# Tuning an antibody Fv against a Deferribacterales cation transporter

The target is a cation transporter from Deferribacterales, possibly just one domain of it, and the binder is an antibody Fv.

Target sequence: MLEDLIAAKKYVTVAHHVEGRIRLKVDPSVVKDPVSKKLEHISSSLPGVLDTRVNIMARSVVIRYDPNIIDPKTFEKLITTKDTEVCREILKRYEDTYLQS

Starting design: VH: DVQLQESGPSLVKPSQTLSLTCSVTGDSVTSGLNSWIRKFPGNRLEYMGYVFYSGKKHYNPSLKSRISITRDTSKNQYYLDLNSVTTEDTATYYCANGQLYYWGQGTLVTVSA VL: DIVLTQSPATLSVTPGNSVSLSCRASQSVHKILHWYQQKSHESPRLLIKAAGSRNSGIPSRFSGSGSGTDFTLSINSVETEDFGMYFCQQSGKRSFTFGGGTKLEIK

Predicted starting complex, target first:
């Protein structure tokens, strides 16, 4: 998951984010990267993600999520940060929080 | 595309350990949440446990002292060990990935003397 | 653990008619409730994720609704290939659980 997220992050930017719904702009060059086949799978591996719609032709990924399970600010930071250790810590904290529910 | 395949014995004696392998192709065993589920005679499903990306695990409390789920990333496999089986553990065992998005074909394990 | 209670246990329907299957949770699972179909001699198939999100390749006659503790799977104009078992499953809490199932049968 972490390595797939890092690979995918270089192709996306946040276009619009409201609580429970984030829209990402996708660089079409992602189709040449093997990670393009994993875009829906990466986000769907998090239990708080409700739906992921990938449309590379429209340069769009829309992720709907439960803000009571996934914190909106933390989720945006996971997508936008360039620091791999921050990504790792966010994912580990999410897993720990979920396993304590 | 992602495919999962269960393998292991079809017959196990009471008090022994049931050991199953899930072989994953088309994705890494570390890409998502990996699970074991079983279906009893009578069409009842039971979630046995799962492992996260980091290797952290959760087991069904009813199985807590008997179950172990492990993985081998070099073989792209994960495993179920269920200790001290009884005839009540007779079931079809499934491995599944990605919050049950992908399922194996299932393997029937009979526990009989 | 969160108990999921499915009703009815068996539902007899003539093809072409519409049905609704119920799943009730003993505690809120928010929207994190999934629906599966299992036909004889097949593995379960994910129909609906997170209460209402239809999985890729699932016919539009299947729809899901609900939040909290009360969830419904609706099948409009049941077809002969729809007969089999239907299960709900929650992952709103760490100990995932399945409902007891509803058998959808002809007539």
């Amino acid at each position: 998951m972490l390595e797939d997220l890092i690979a995918a992050k270089k192709y996306v930017t946040v276009a619009h984010h409201v609580e429970g719904r984030i829209r990402l702009k996708v660089d079409p060059s992602v189709v040449k990267d093997p990670v393009s086949k994993k875009l829906e799978h990466i986000s769907s591996s998090l239990p708080g993600v409700l739906d992921t719609r990938v449309n590379i032709m429209a340069r769009s990924v829309v992720i709907r999520y439960d803000p009571n399970i996934i914190d909106p600010k933390t989720f945006e930071k996971l997508i936008t940060t360039k620091d791999t250790e921050v990504c790792r810590e966010i994912l580990k904290r999410y897993e720990d929080t979920y396993l304590q529910s | 595309d992602v495919q999962l395949q269960e393998s292991g014995p079809s017959l196990v004696k009471p008090s022994q350990t049931l050991s199953l392998t899930c072989s994953v192709t088309g994705d890494s065993v570390t890409s998502g949440l990996n699970s074991w589920i079983r279906k009893f005679p009578g069409n009842r499903l039971e979630y046995m446990g799962y492992v996260f990306y980091s290797g952290k695990k959760h087991y069904n409390p009813s199985l807590k002292s008997r179950i172990s789920i492990t993985r081998d990333t070099s073989k792209n496999q994960y495993y179920l060990d269920l200790n001290s089986v009884t005839t009540e553990d007779t079931a079809t065992y499934y491995c599944a990935n990605g919050q049950l998005y992908y399922w194996g074909q299932g393997t029937l394990v009979t526990v009989s003397a | 653990d969160i108990v999921l209670t499915q009703s009815p246990a068996t539902l007899s329907v003539t093809p072409g008619n519409s049905v609704s299957l119920s799943c009730r949770a003993s505690q809120s699972v928010h929207k994190i409730l999934h629906w599966y179909q299992q036909k004889s001699h097949e593995s379960p198939r994910l129909l609906i994720k997170a209460a209402g999100s239809r999985n890729s390749g699932i016919p539009s006659r299947f729809s899901g609704s609900g939040s909290g503790t009360d969830f419904t799977l609706s099948i409009n104009s049941v077809e002969t290939e729809d007969f089999g078992m239907y299960f709900c499953q929650q992952s709103g809490k760490r100990s995932f659980t399945f409902g007891g199932g509803t058998k959808l049968e002809i007539k």

Residues are numbered sequentially along each chain, without an antibody numbering scheme. All structures and effects here come from computer prediction, and none has been confirmed by experiment.

In the starting design, heavy-chain CDR-H1 sits by the target's N-terminus, at M1 and D4. CDR-H2 and CDR-L3 meet the target's C-terminal helix around E95, D96, Y98 and L99. CDR-H3 reaches target S44 and P47, while CDR-L1 and CDR-L2 lie against the strand residues L50 and D51 and the loop residue I69.

Each step is compared with the parent, meaning the best design so far.

## Step 1: heavy-chain Y50N, light-chain S53F

Heavy-chain Y50, in CDR-H2, rests against target L99. Light-chain S53, in CDR-L2, hydrogen-bonds to target D51.

Together, the mutations are expected to hurt, so the parent stays. F53 lies against target L50, D51 and R64 but cannot make the hydrogen bond, and N50 finds no steady partner. The new packing may not repay those losses, though either mutation could be responsible.

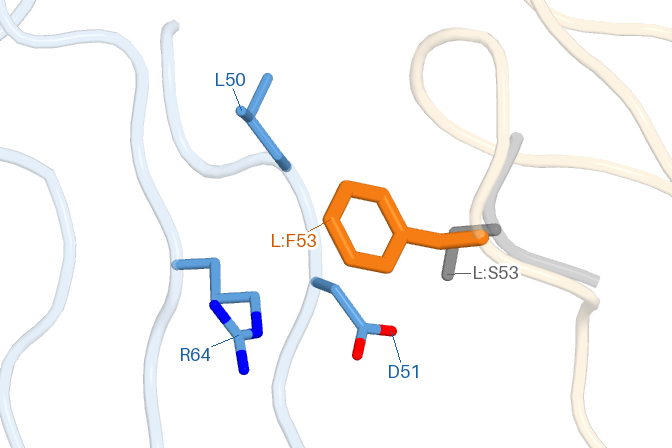
Light-chain S53F beside target L50, D51 and R64, with the old side chain gray, the new one orange and the target's residues blue. In every panel, a dashed line is a polar contact in that particular model; the text counts only contacts that most of the models share.

## Step 2: heavy-chain S31N and K56R, light-chain H30R

Heavy-chain S31, in CDR-H1, hydrogen-bonds to target D4. Heavy-chain K56, in CDR-H2, forms a salt bridge with target D96 and touches L99. Light-chain H30, in CDR-L1, only grazes target D66.

This trio is expected to help, and all three are carried forward. N31 keeps the bond to D4 and adds one to the backbone of target M1. R56 bridges both E95 and D96, although it comes near the target's positively charged K92. R30 forms a salt bridge with D66 and lies against target N68. Arginine's long reach and broad charged tip plausibly suit these acidic patches, but the step cannot apportion the credit.

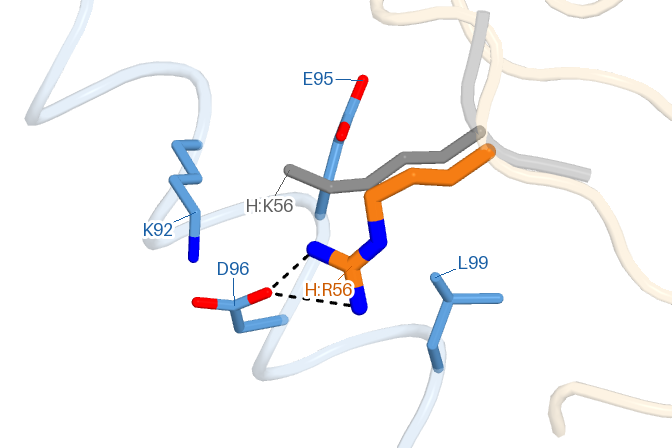
Heavy-chain K56R with target K92, E95, D96 and L99.

## Step 3: light-chain I32N

In the parent, this CDR-L1 isoleucine packs against target L50 and D66.

The swap is expected to help, and N32 joins the parent. The asparagine hydrogen-bonds to D66, and light-chain R30 now packs more closely against that same aspartate. Heavy-chain R56 loses its bridge to target E95. The likely gain is that a carboxylate formerly pressed against hydrocarbon now has a hydrogen-bond donor of similar size beside it.

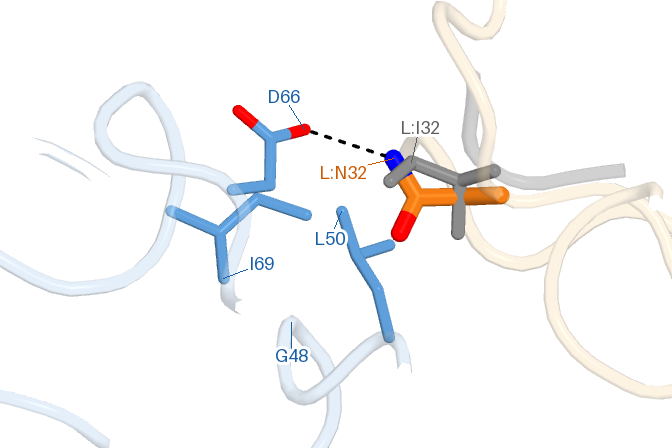
Light-chain I32N among target G48, L50, D66 and I69.

## Step 4: heavy-chain T30I, light-chain A50N

Heavy-chain T30, in CDR-H1, shares a backbone-to-backbone hydrogen bond with target M1. Light-chain A50, in CDR-L2, sits against target L50.

The pair is expected to hurt and is dropped. I30 has no lasting contact with the target. N50 hydrogen-bonds to the backbone of target V49 and L50, while neighboring light-chain K49 loses its own bond to V49. The asparagine may partly be displacing an existing interaction, but its effect cannot be separated from that of I30.

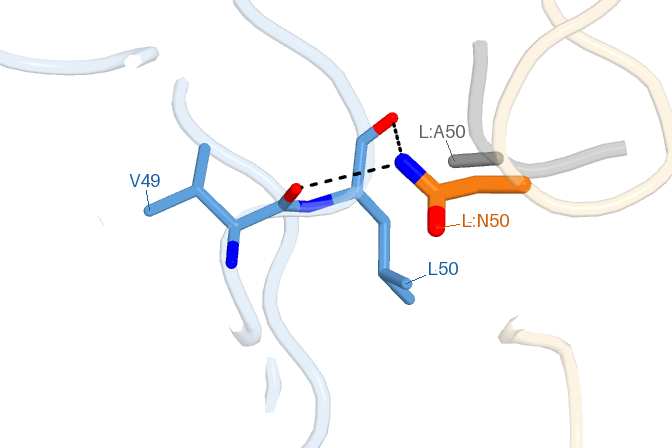
Light-chain A50N next to target V49 and L50.

## Step 5: heavy-chain S54N

S54, in CDR-H2, hydrogen-bonds to E95 on the target's C-terminal helix.

Asparagine here is expected to hurt, so serine stays. N54 still bonds to E95, and the contacts offer no clear explanation. Perhaps the shorter serine makes that bond with better geometry.

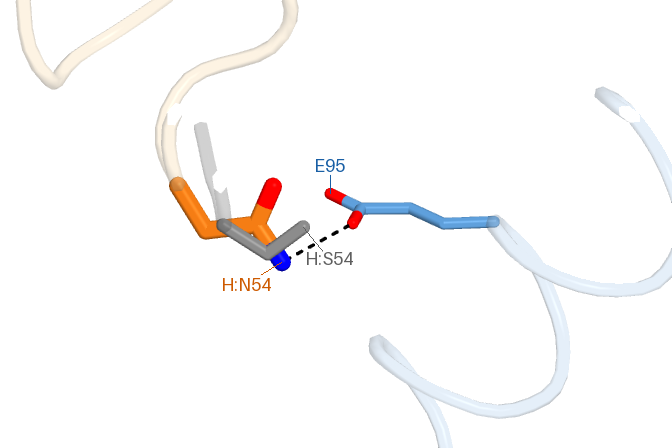
Heavy-chain S54N and target E95.

## Step 6: heavy-chain D27G, light-chain R30L

Heavy-chain D27, in CDR-H1, hydrogen-bonds to target H41 but sits near the like-charged D4. Light-chain R30 holds its salt bridge with target D66 and touches N68.

These mutations are expected to hurt badly, and neither is kept. G27 makes no steady contact, and L30 merely brushes D66. Heavy-chain G26 and Y53 pick up hydrogen bonds to target K38 and R88, respectively, without rescuing the design. Losing the salt bridge is a plausible cause, although glycine could also loosen CDR-H1.

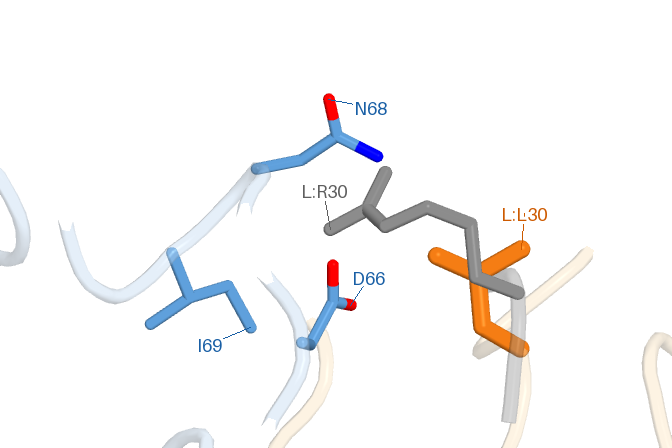
Light-chain R30L near target D66, N68 and I69.

## Step 7: light-chain A50V

The methyl group of A50 rests on target L50.

Though it adds just two carbons, valine is expected to hurt a great deal, and the parent is unchanged. V50 still touches L50, but light-chain K49 loses its hydrogen bond to the backbone of target V49, as it did in step 4. Since both larger residues coincide with that loss, there is probably little room between CDR-L2 and the target here.

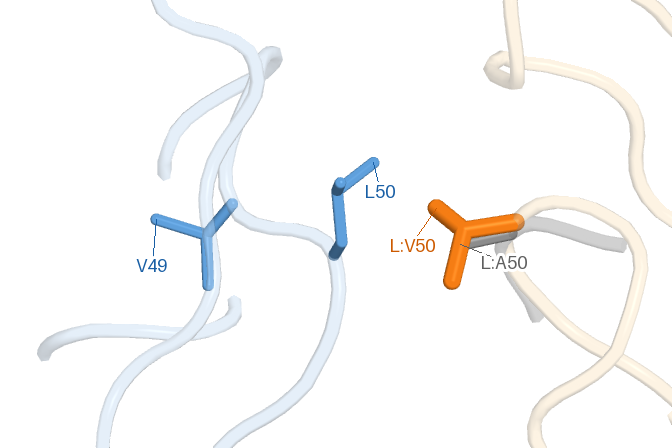
Light-chain A50V against target V49 and L50.

## Step 8: heavy-chain Y101R, light-chain R94Y and F96Y

Heavy-chain Y101, in CDR-H3, has no steady target partner. In CDR-L3, light-chain R94 packs against and hydrogen-bonds to target L99 and S101, while light-chain F96 leans on target Y98.

The combination is expected to hurt and is set aside. R101 gains a salt bridge with target E40, and Y96 adds a hydrogen bond to Y98, but light-chain Y94 falls out of contact. Heavy-chain F52 also loses target Y98, and heavy-chain R56 loses L99. A looser hold on the target's C-terminal end may outweigh the new bonds, though no single mutation can be blamed.

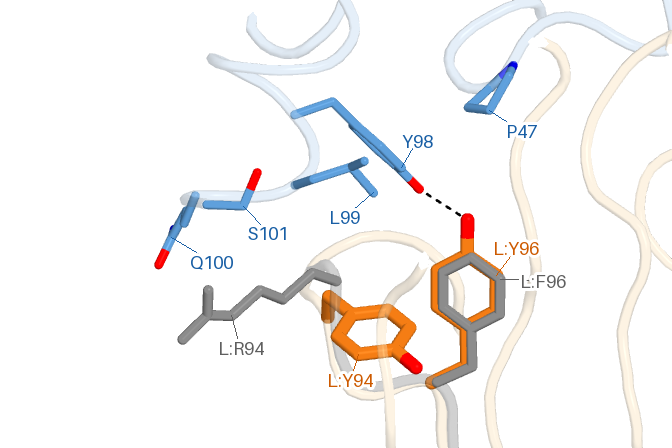
Light-chain R94Y and F96Y with target P47, Y98, L99, Q100 and S101.

## Step 9: light-chain G92N

G92, in CDR-L3, makes only glancing contact with target I69.

The mutation is expected to make no real difference, so glycine remains. N92 skims target D66, I69 and Y98 without engaging them, and light-chain K93 gains a contact with target S101. There seems to be space for a side chain, but little for asparagine to grip.

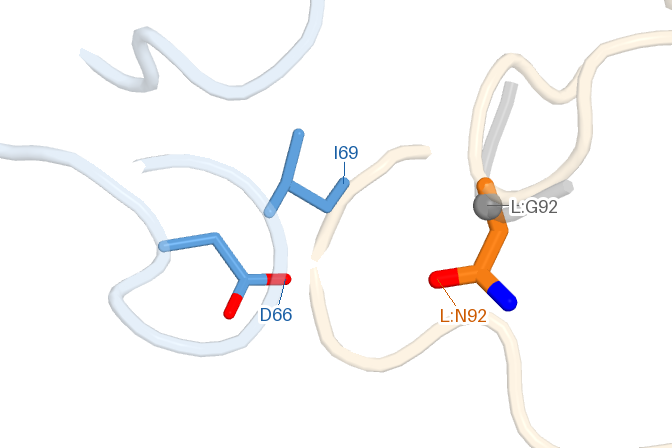
Light-chain G92N near target D66 and I69.

## Step 10: heavy-chain L100T, light-chain S91N

Heavy-chain L100, in CDR-H3, makes no regular contact with the target. Light-chain S91, in CDR-L3, hydrogen-bonds through its backbone to target Y98.

The two together are expected to help, and both enter the parent. Their own contacts do not explain why: T100 remains out of contact and N91 keeps the same backbone bond. Elsewhere, heavy-chain F52 gains target Y94, heavy-chain Y53 gains target L2, and light-chain K93 gains target S101. One or both mutations may act indirectly, by adjusting how the loops sit.

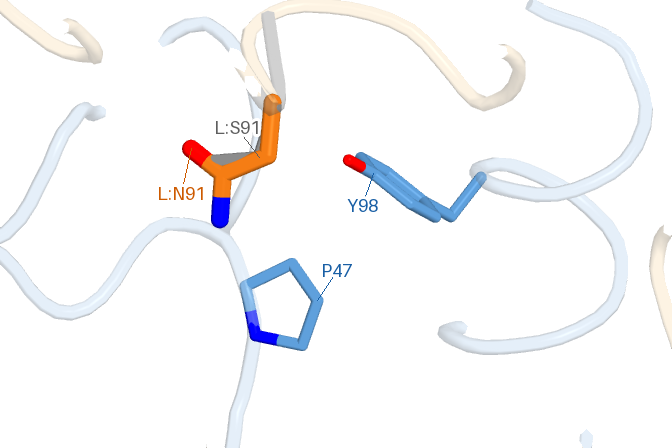
Light-chain S91N with target P47 and Y98.

## Step 11: heavy-chain F52R, light-chain R30H

Heavy-chain F52, in CDR-H2, nestles among target P47, Y94, E95, Y98 and L99. Light-chain R30 pairs with target D66 and packs on N68.

This pair is expected to hurt severely and is discarded. The prediction no longer settles on a reliable binding arrangement, so no new contacts can be described. Arginine puts a charge into a largely hydrophobic patch, while histidine probably cannot sustain the D66 salt bridge. Either could contribute.

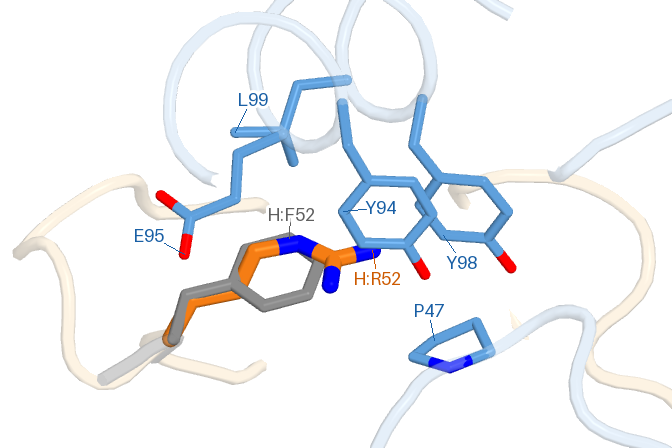
Heavy-chain F52R, laid onto the parent's pose, with target P47, Y94, E95, Y98 and L99.

## Step 12: heavy-chain T30N and G98S

T30 has its backbone hydrogen bond with target M1, and G98, in CDR-H3, just reaches target H41.

No appreciable change is expected, and the parent stands. N30 only grazes M1, and S98 has no steady contact. Unless the two effects cancel, this suggests that the backbone bond at heavy-chain position 30 is dispensable.

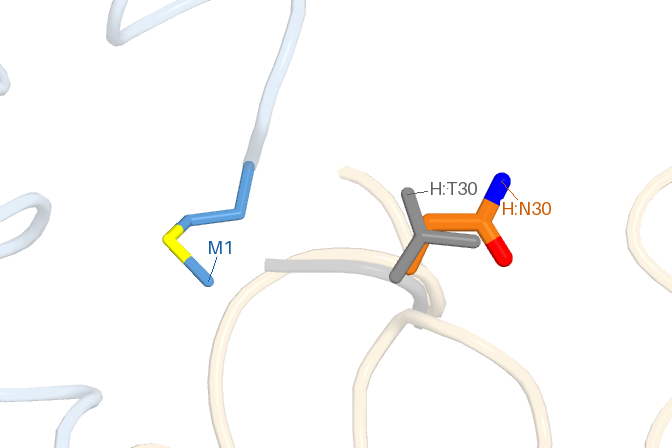
Heavy-chain T30N beside target M1.

## Step 13: light-chain R30K

R30 lies against target D66 and N68 and forms a salt bridge with the aspartate.

Even with the charge preserved, lysine is expected to hurt sharply, so arginine stays. K30 hardly reaches either residue, and the salt bridge disappears. Arginine's longer side chain and flat guanidinium group probably provide a fit that lysine cannot. This single mutation also makes the loss of R30 a credible contributor in steps 6 and 11.

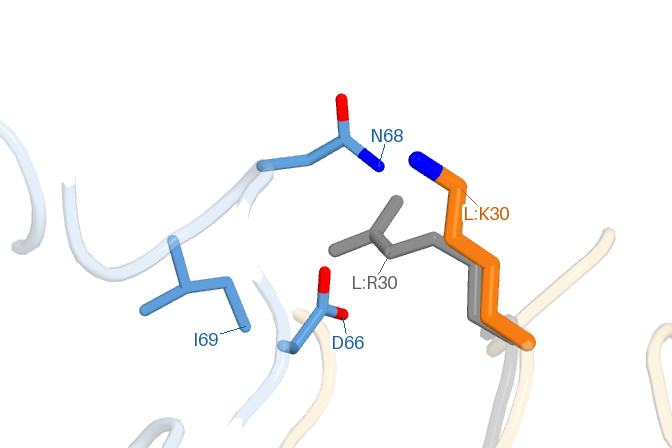
Light-chain R30K near target D66, N68 and I69.

## Step 14: heavy-chain F52W and Y53F, light-chain S53R

Heavy-chain F52 occupies the patch formed by target P47, Y94, E95, Y98 and L99. Heavy-chain Y53 touches target M1, L2 and L91, and light-chain S53 rests on target D51.

Overall, the set is expected to be about neutral and is not adopted. W52 keeps most of the patch and hydrogen-bonds to E95, but loses L99. Heavy-chain F53 keeps M1 and trades L2 and L91 for target L46. Light-chain R53 forms a salt bridge with D51 while approaching the target's own R53. Gains and losses may roughly balance.

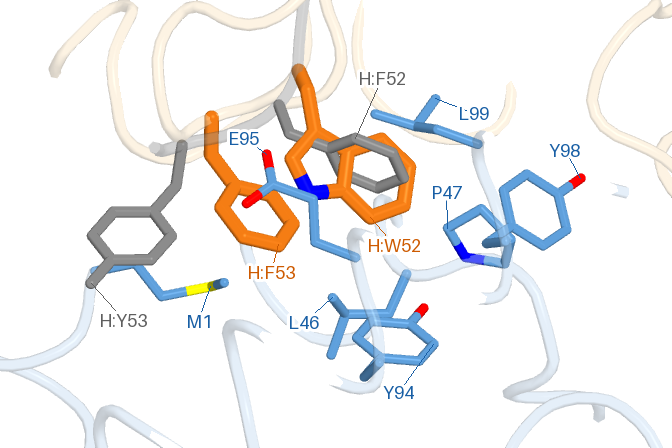
Heavy-chain F52W and Y53F with target M1, L46, P47, Y94, E95, Y98 and L99.

## Step 15: heavy-chain K57L

K57, in CDR-H2, has only marginal contact with target L99.

Leucine is expected to leave things much as they are, and lysine is retained. L57 is equally marginal, probably too distant for its hydrophobicity to count. Heavy-chain F52 and Y53 lose their contacts with target Y94 and L2 at no evident cost.

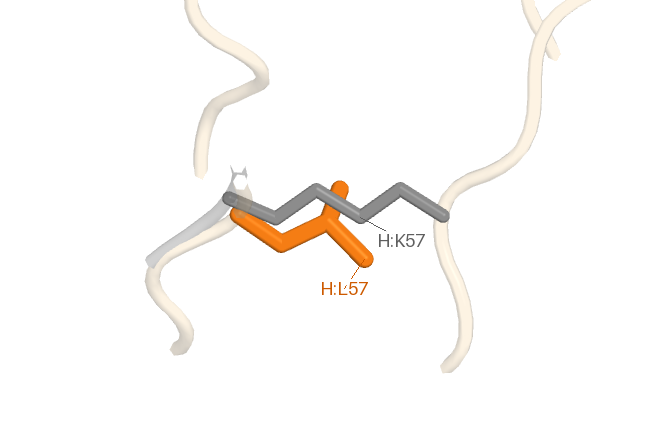
Heavy-chain K57L, with no target residue close enough to be drawn.

## The final design and what this target wants

The best design comes from step 10. It carries heavy-chain S31N, K56R and L100T and light-chain H30R, I32N and S91N. It has a confidently modelled interface and is predicted to bind far better than the starting design.

Final design: VH: DVQLQESGPSLVKPSQTLSLTCSVTGDSVTNGLNSWIRKFPGNRLEYMGYVFYSGRKHYNPSLKSRISITRDTSKNQYYLDLNSVTTEDTATYYCANGQTYYWGQGTLVTVSA VL: DIVLTQSPATLSVTPGNSVSLSCRASQSVRKNLHWYQQKSHESPRLLIKAAGSRNSGIPSRFSGSGSGTDFTLSINSVETEDFGMYFCQQNGKRSFTFGGGTKLEIK

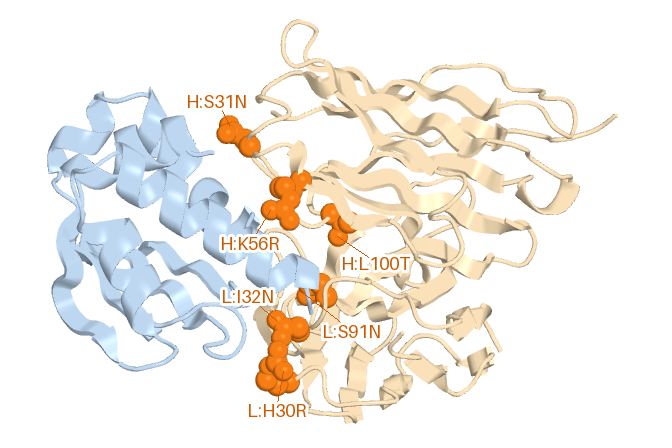
The whole final complex, with the target pale blue, the binder pale orange and the side chains that differ from the start as orange spheres.

Most clearly, the predictions favor careful pairing with target D66: arginine at light-chain position 30 for a salt bridge, and asparagine at 32 for a hydrogen bond. They also favor small residues at two places, light-chain A50 against target L50 and heavy-chain S54 against target E95.

At the target's C-terminal helix, the favored designs keep an aromatic ring at heavy-chain position 52 and arginines at heavy-chain 56 and light-chain 94, with heavy-chain Y50 and light-chain F96 covering target L99 and Y98. Heavy-chain N31 bonds to the target's N-terminus, while heavy-chain T100 and light-chain N91 may support the loops. These preferences are less certain because those positions were only changed alongside others.

The predictions argue against lysine as a stand-in for light-chain R30, a hydrophobic residue at light-chain 32, and added bulk at light-chain 50 or heavy-chain 54. They show little to gain from the peripheral mutations tried at light-chain 92 and heavy-chain 57.